# Side-chain swaps in a minibinder against a Roseivirga L,D-transpeptidase domain protein

Target, an L,D-transpeptidase catalytic domain protein from Roseivirga: MNLDYEPFRYAMIGFYSLKQDKLLNNKNLISIIDFSQTSSEKRFYTIDLNKKEVLFNTLVSHGRTTGGNKSSVFSNKSGSNASSLGFYLTAETYVGSKGYSMRLDGLDKGYNDQMRKRAVVMHNAKYVSDDWIKKYGRLGRSQGCPALPVEISKKVIDVIKDRTVIFAYYKDDGYLNSSKHLKVEALMEKLESQHKALTSM

Starting binder, 80 residues: MSEKVKKQLYDVFSNPEKYPPAIIIVLLFQLPPQLEDDDLSFEDAIKEFKEHLSNPKNAEIFEKLFGKEFLEEVKSLDSN

Folding the sequences together gives this model.
Amino acid sequence: MNLDYEPFRYAMIGFYSLKQDKLLNNKNLISIIDFSQTSSEKRFYTIDLNKKEVLFNTLVSHGRTTGGNKSSVFSNKSGSNASSLGFYLTAETYVGSKGYSMRLDGLDKGYNDQMRKRAVVMHNAKYVSDDWIKKYGRLGRSQGCPALPVEISKKVIDVIKDRTVIFAYYKDDGYLNSSKHLKVEALMEKLESQHKALTSM
Amino acid sequence: MSEKVKKQLYDVFSNPEKYPPAIIIVLLFQLPPQLEDDDLSFEDAIKEFKEHLSNPKNAEIFEKLFGKEFLEEVKSLDSN
């Protein structure tokens, strides 16, 4: 399954908005979870915008309540066991009950801004594998965390940690029409202000 | 940024249906140079991206990311 143009377009709007807000580090990486794809597809992407390369394209789980193989339900609520939509800011790592893990801060009020409180983190899991798909027809599911395959999780986390962006995409017009990070007029104003600052004496 | 570039960027972000789908991807990968250069155009962005894809390794990367149709769409873009 290839990445659709729309999730990429939305992700880039938000990337530039967040970059202008000085929230992102200098690596110019963007990660996308395309929840319109099934859990049995490689729906996690990391793109290096400087090199114009795909660094990672792998499996990623979703929360139990989000669905089976297909995703359909998303939530910001504690205890929902659902994944959240929108822009996440990657943060610090730690070693916890699920091993090496990366904390996430949700940047979309009402859609994902409870992620840190909910302890929704990126981590590895054995139920995120081709063998699991062969046996059960889908990945195993988390309590909302984006879990990665055991063999690649540390490498992904080490590359994308500490203030890069992950965009969790689904075709949800409520979210797509309301997120401030997707307001093109606001982005254009930010870009114009940056341009004037760089060229003025 | 010139009014022309500003309008073009606004349309790419807001009105993608006005353009061949591949041009949007091409422009979004070229955005950082365009935002710092008032003279950069859609034509230059297309030309530069086609040059990037002339390296078979890069073409393979984008084929795996967006599919074979993306490569054909880029070839058909008017860079004049």

The site combines the target's N-terminal region (L3, Y5, F8, R9, M12, Y16), a patch built mainly from strands (Y45, I47, K52, E53, V54) and a helical stretch near the C-terminus (V184, E185, M188, L191, E192, H195). In the starting design, binder helix 1 lies against the C-terminal stretch, helix 2 covers much of the N-terminal region, and helices 3 and 4 reach the strands.

All structures and changes in binding described here are predicted, not measured. Each candidate makes a swap in the running best, initially the starting binder, and is compared with it.

## Q34L

Binder Q34 sits in helix 2 and has no consistent contact with the target. Introducing Q34L is predicted to raise binding, and this candidate becomes the running best.

L34 makes no lasting contact either. Elsewhere, binder L28 gains a backbone hydrogen bond to target Y16, binder F49 meets target K52, and binder K64 meets target M1. Binder M1, F13 and F29 lose interactions with target L191, R9 and I47, respectively. Leucine favors helices and may help the binder settle differently, but the contacts offer no direct explanation.

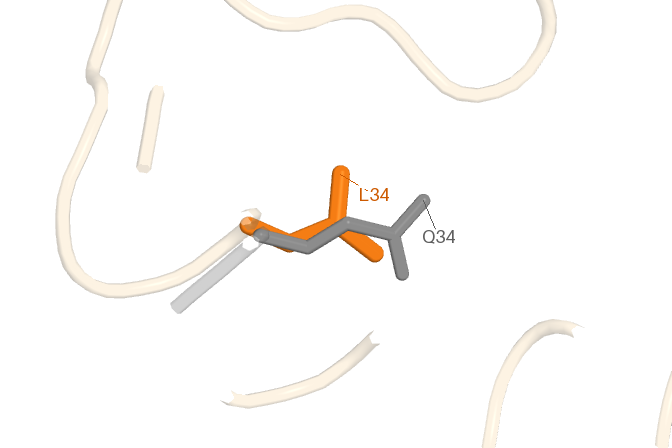
Q34L, with the old side chain in gray and the new one in orange; target residues, blue in these close-ups, are too distant to appear here. Each close-up shows one of several predicted models, with close polar atoms joined by dashes; the text counts only contacts that most of the models share.

## H52K

Binder H52, in helix 3, rests against a target lysine that happens to share its number, K52. In the model, H52K renders the binder far less sticky toward the target, and the swap is dropped.

The new lysine puts a positive charge close to the target's own. Binder F49 also loses target K52, and binder K64 loses target M1. Replacing ring packing with charge repulsion probably accounts for the drop.

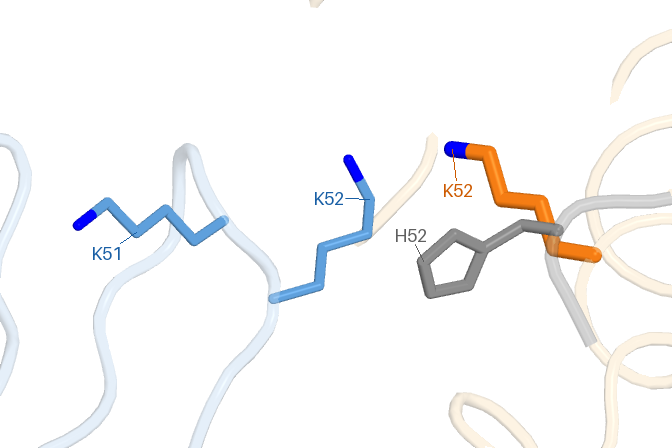
H52K in the binder, with target K51 and K52.

## P16Q

Binder P16 lies in the loop between helices 1 and 2, touching target R9. P16Q weakens predicted binding and is not kept.

Q16 still touches R9 and adds a hydrogen bond to it, while binder E3 is no longer close to the like-charged target E192. Both changes look favorable, so the contacts do not explain the result. Proline's rigid backbone may hold the loop in a shape worth more than an exposed hydrogen bond.

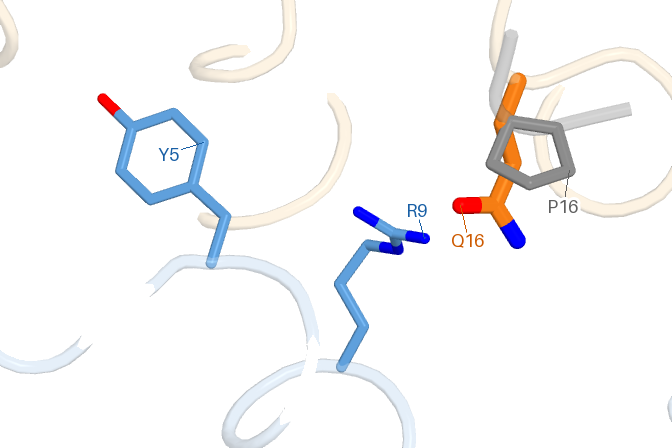
P16Q in the binder, with target Y5 and R9.

## H52F

This candidate puts phenylalanine in place of binder H52, the helix 3 histidine lying against target K52. Introducing H52F is expected to raise binding, and the running best now carries Q34L+H52F.

F52 keeps the contact with the lysine. In helix 4, binder K64 gives up target M1 and regains a backbone hydrogen bond to target N2, and binder L65 regains target Y45. A nonpolar aromatic ring likely suits lysine well, since it can cover the hydrocarbon stem and may also attract the charged tip through a cation–π interaction.

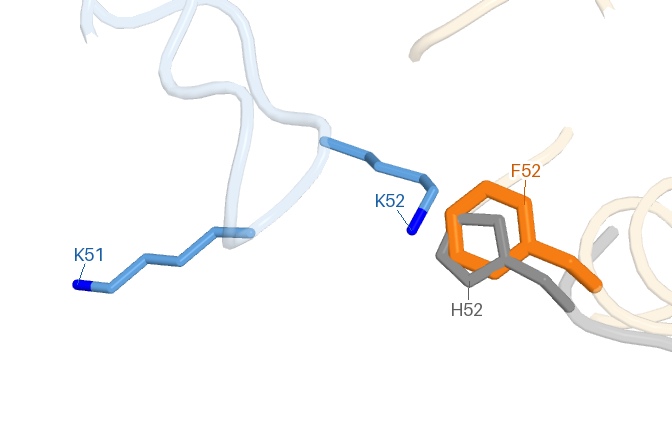
H52F in the binder, with target K51 and K52.

## F66Y

Binder F66, in helix 4, nestles among target L3, Y5 and F8. F66Y renders the modelled binder less sticky toward the target, so phenylalanine stays.

Y66 touches L3 and hydrogen-bonds to its backbone, but no longer packs with Y5 or F8. Binder I24, I25 and K6 lose target R9, F8 and E192, respectively. Binder M1 gains target L191, and binder F13 gains target I13 and a backbone hydrogen bond to R9. Accommodating the hydroxyl seems to draw the ring out of an aromatic cluster, a cost the new contacts do not repay.

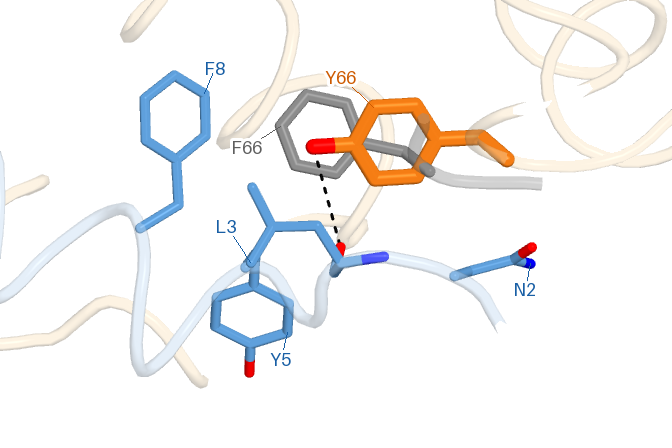
F66Y in the binder, with target N2, L3, Y5 and F8.

## L31V

Binder L31, in helix 2, leans on target Y16. L31V leaves predicted binding about as it is, and the running best keeps its leucine.

V31 holds the Y16 contact and also touches target L191. The position apparently accepts a smaller hydrophobic side chain, although the added contact brings no clear benefit.

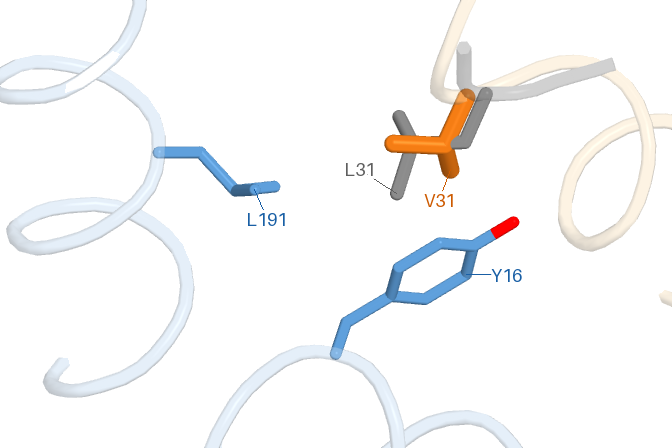
L31V in the binder, with target Y16 and L191.

## E63K

Binder E63, in helix 4, only grazes target N2. Introducing E63K is predicted to leave binding essentially intact, and it is not carried forward.

K63 has the same marginal contact. Reversing the charge probably matters little because the side chain lies at the rim, beside an uncharged target residue.

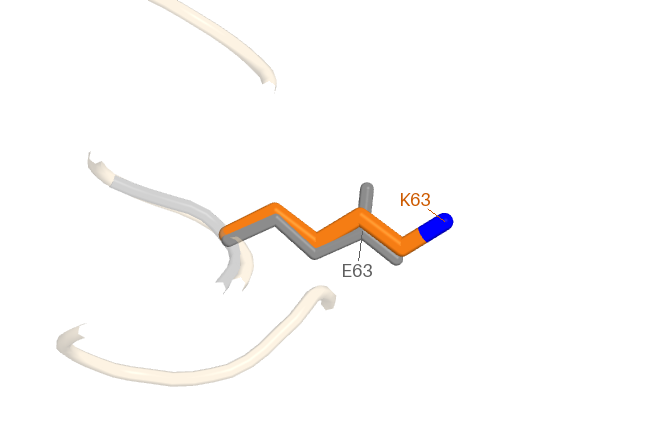
E63K in the binder, with no target residue near enough to be drawn.

## L31E

Here glutamate replaces binder L31, the helix 2 leucine next to target Y16. By prediction, L31E renders the binder much less sticky, and the running best is unchanged.

The candidate cannot be placed on the target with confidence, so no new contacts can be assigned. Given that valine is tolerated, the likely problem is the cost of burying a carboxylate beside target Y16 and L191, where a nonpolar side chain fits.

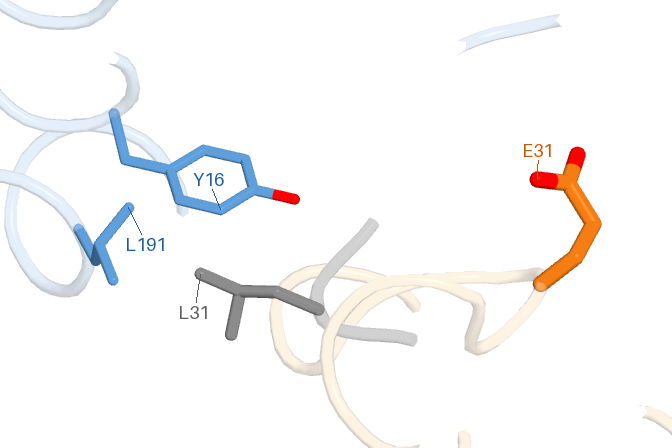
L31E laid onto the running best's pose, with target Y16 and L191.

## K6I

In the running best, binder K6 in helix 1 lies along target E192 and forms a salt bridge with it. K6I leaves computed binding roughly as is and is set aside.

I6 still touches E192 but cannot pair with its charge. The salt bridge appears to contribute little on balance, as is common for ion pairs that compete with water.

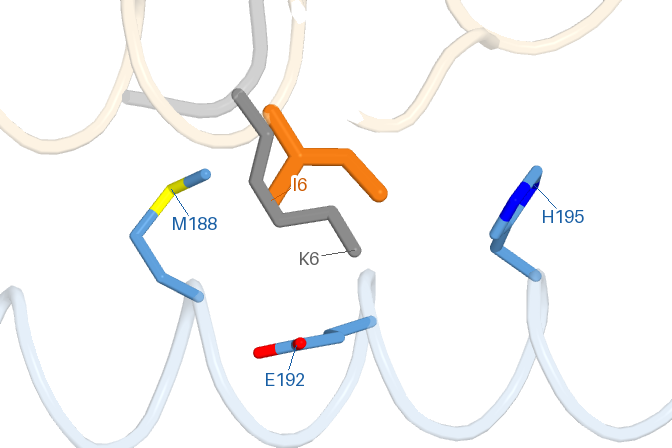
K6I in the binder, with target M188, E192 and H195.

## F62R

Binder F62, in helix 4, is another ring in contact with target K52. Introducing F62R is predicted to lower binding sharply, and the swap is discarded.

R62 finds no stable partner on the target. Nearby, the hydrogen bond from binder K64 to target N2 disappears, as does the backbone pairing of binder L65 with target L3. Binder L28 also loses target F8, while binder I25 gains target R9. Removing a ring and adding positive charge near the lysine plausibly unseats helix 4.

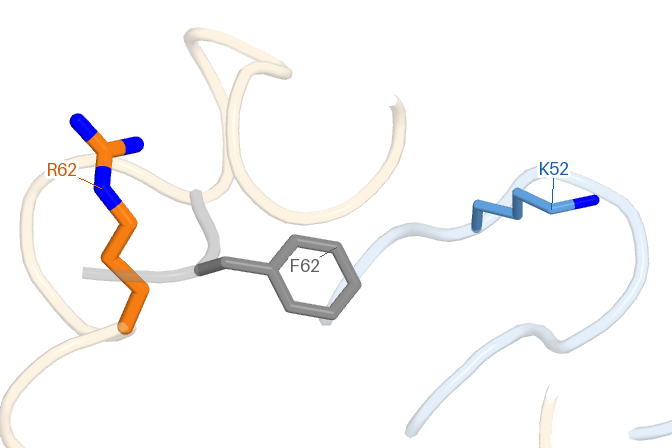
F62R in the binder, with target K52.

## F52E

Glutamate now replaces binder F52, which covers target K52 from helix 3. In the model, F52E makes the binder less sticky toward the target, and F52 is retained.

E52 touches the lysine and forms a salt bridge with it, but binder F49 loses that lysine and binder F29 loses target L49. Taken with the histidine and lysine versions, this suggests that position 52 does best as an uncharged ring within a group of aromatics. Even a complementary charge falls short of phenylalanine.

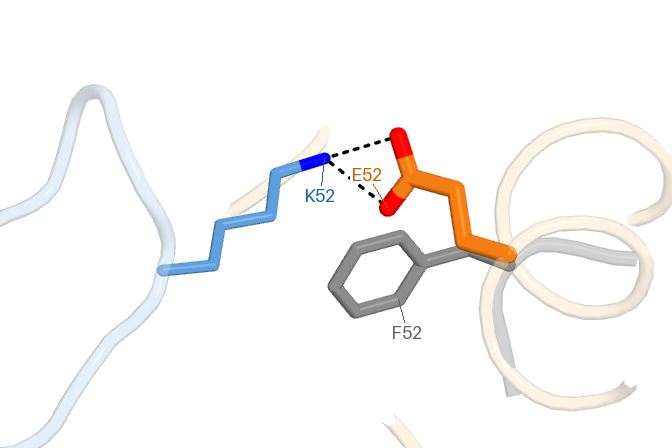
F52E in the binder, with target K52.

## M1S

Binder M1, ahead of helix 1, brushes target M188 and H195. M1S leaves predicted binding about the same and is not adopted.

S1 retains only a faint contact with H195. The end of the chain probably buries too little surface for the size of this side chain to matter.

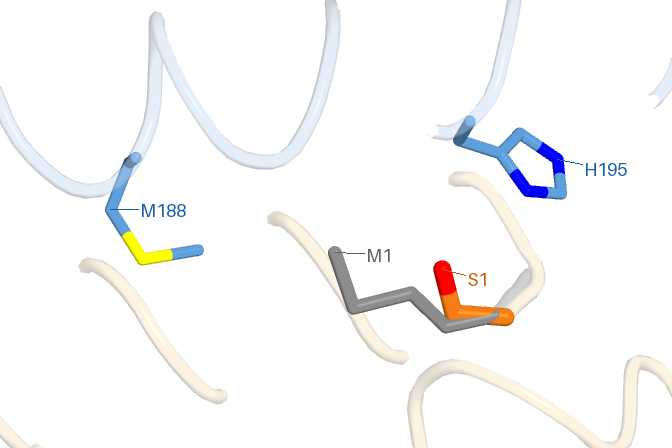
M1S in the binder, with target M188 and H195.

## K6R

Arginine replaces binder K6, the helix 1 lysine that touches target E192 and pairs with its charge. Introducing K6R is expected to leave binding largely intact, and lysine stays.

R6 touches E192 without forming the salt bridge. Lysine, isoleucine and arginine all fare alike here, which supports the view that the ion pair is dispensable.

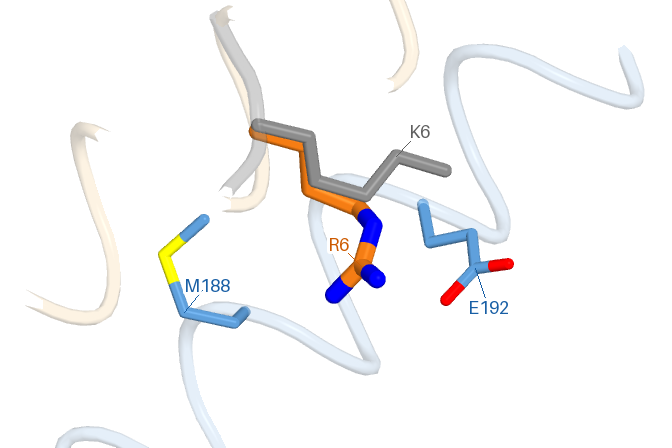
K6R in the binder, with target M188 and E192.

## I24M

Binder I24, in helix 2, sits against target R9. I24M renders the binder less sticky in the prediction, so it is dropped.

M24 touches the same arginine, and the contacts give no reason for the decline. One possibility is that compact, branched isoleucine offers a firmer surface than flexible methionine.

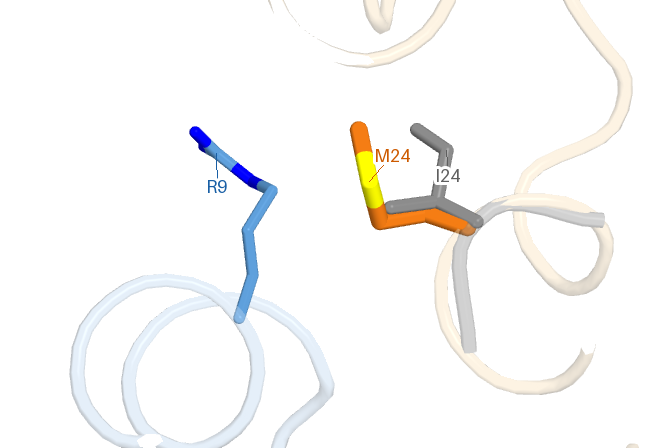
I24M in the binder, with target R9.

## F49Y

Binder F49, in helix 3, is among the rings surrounding target K52. F49Y weakens modelled binding, and the running best stands.

Y49 keeps its contact with the lysine, but helix 4 loosens: binder F62 loses target K52, binder L65 loses target Y45, and binder K64 loses its hydrogen bond to target N2. Binder F13 gains target I13 and binder I24 gains target Y5. The extra hydroxyl may crowd neighboring residues and shift helix 4.

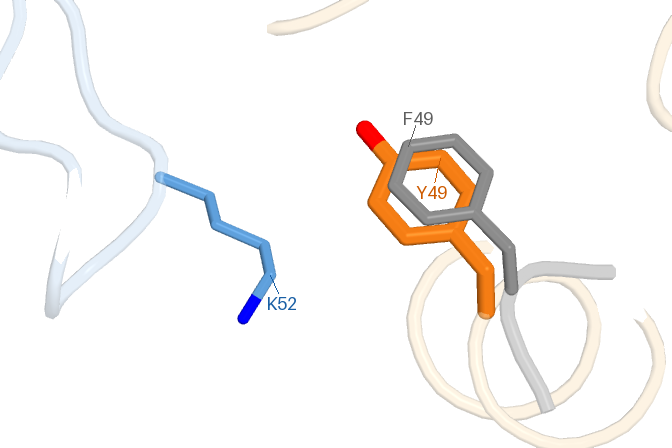
F49Y in the binder, with target K52.

## F13K

Binder F13, in helix 1, makes a hydrophobic contact with target V184. Introducing F13K is predicted to lower binding substantially, and the swap is not kept.

K13 still touches V184 and forms a salt bridge with target E185. However, binder Y10 loses E185 and binder P16 loses target R9. A flexible, charged chain is probably a poor substitute for a broad ring on this nonpolar spot, even with an acidic partner available.

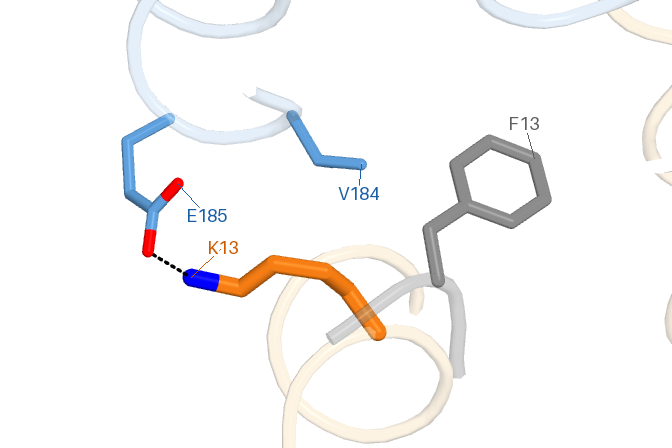
F13K in the binder, with target V184 and E185.

## K68R

Binder K68, in helix 5, has no persistent contact with the target. K68R renders the modelled binder no more or less sticky and is not carried forward.

R68 also stays clear of the target. A swap that preserves charge away from the interface would be expected to change little.

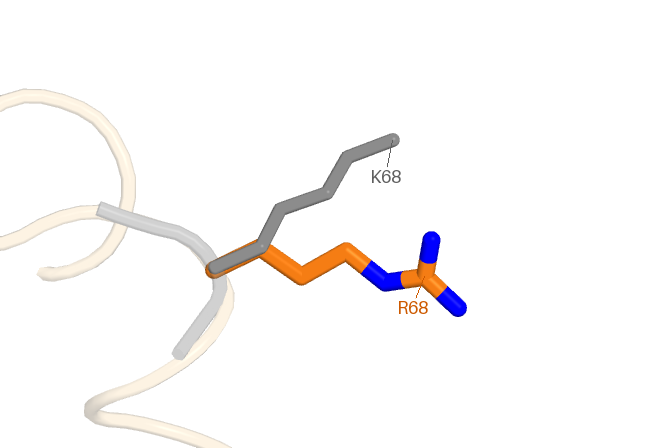
K68R in the binder, with no target residue near enough to be drawn.

## The resulting design

The overall best is Q34L+H52F. Its predicted binding is far better than the starting binder's, and its interface is modelled with confidence.

Final binder: MSEKVKKQLYDVFSNPEKYPPAIIIVLLFQLPPLLEDDDLSFEDAIKEFKEFLSNPKNAEIFEKLFGKEFLEEVKSLDSN

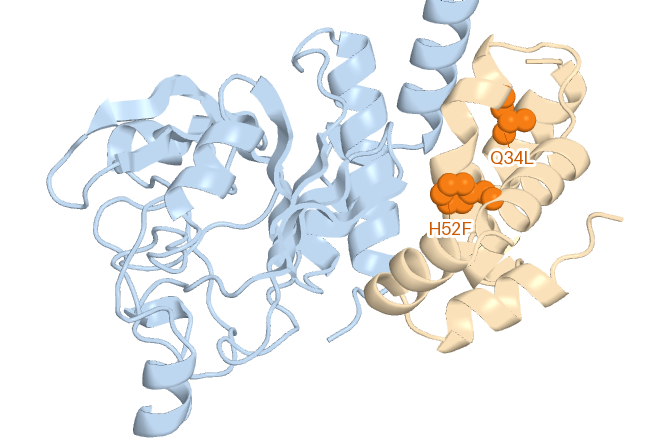
The final complex, with the target in pale blue, the binder in pale orange and the side chains changed from the start as orange spheres.

## What the target wants from a binder

The predictions favor aromatic packing around target K52, supplied by binder F29, F49, F52 and F62. Phenylalanine is the best residue tried at position 52. Positive charge at 52 or 62 is especially costly, and a salt bridge from 52 does not make up for the ring.

The target's N-terminal region favors nonpolar partners: binder F66 against target L3, Y5 and F8, binder P16 and I24 against target R9, and leucine or valine at binder 31 against target Y16. Binder I25 and L28 extend this surface, and binder L65 both covers the strands and pairs with the backbone of target L3, although these three positions are untested. On the C-terminal stretch, the predictions favor keeping binder F13 over target V184.

Leucine is favored over glutamine at binder 34 despite making no steady contact. Binder positions 1, 6, 63 and 68 tolerate the swaps tried. The predictions argue against charge at binder 13 or 31, tyrosine at 49 or 66, methionine at 24 and glutamine at 16. In every candidate whose new side chain adds a hydrogen bond or salt bridge to the target, predicted binding falls, so close nonpolar fit is the feature to preserve.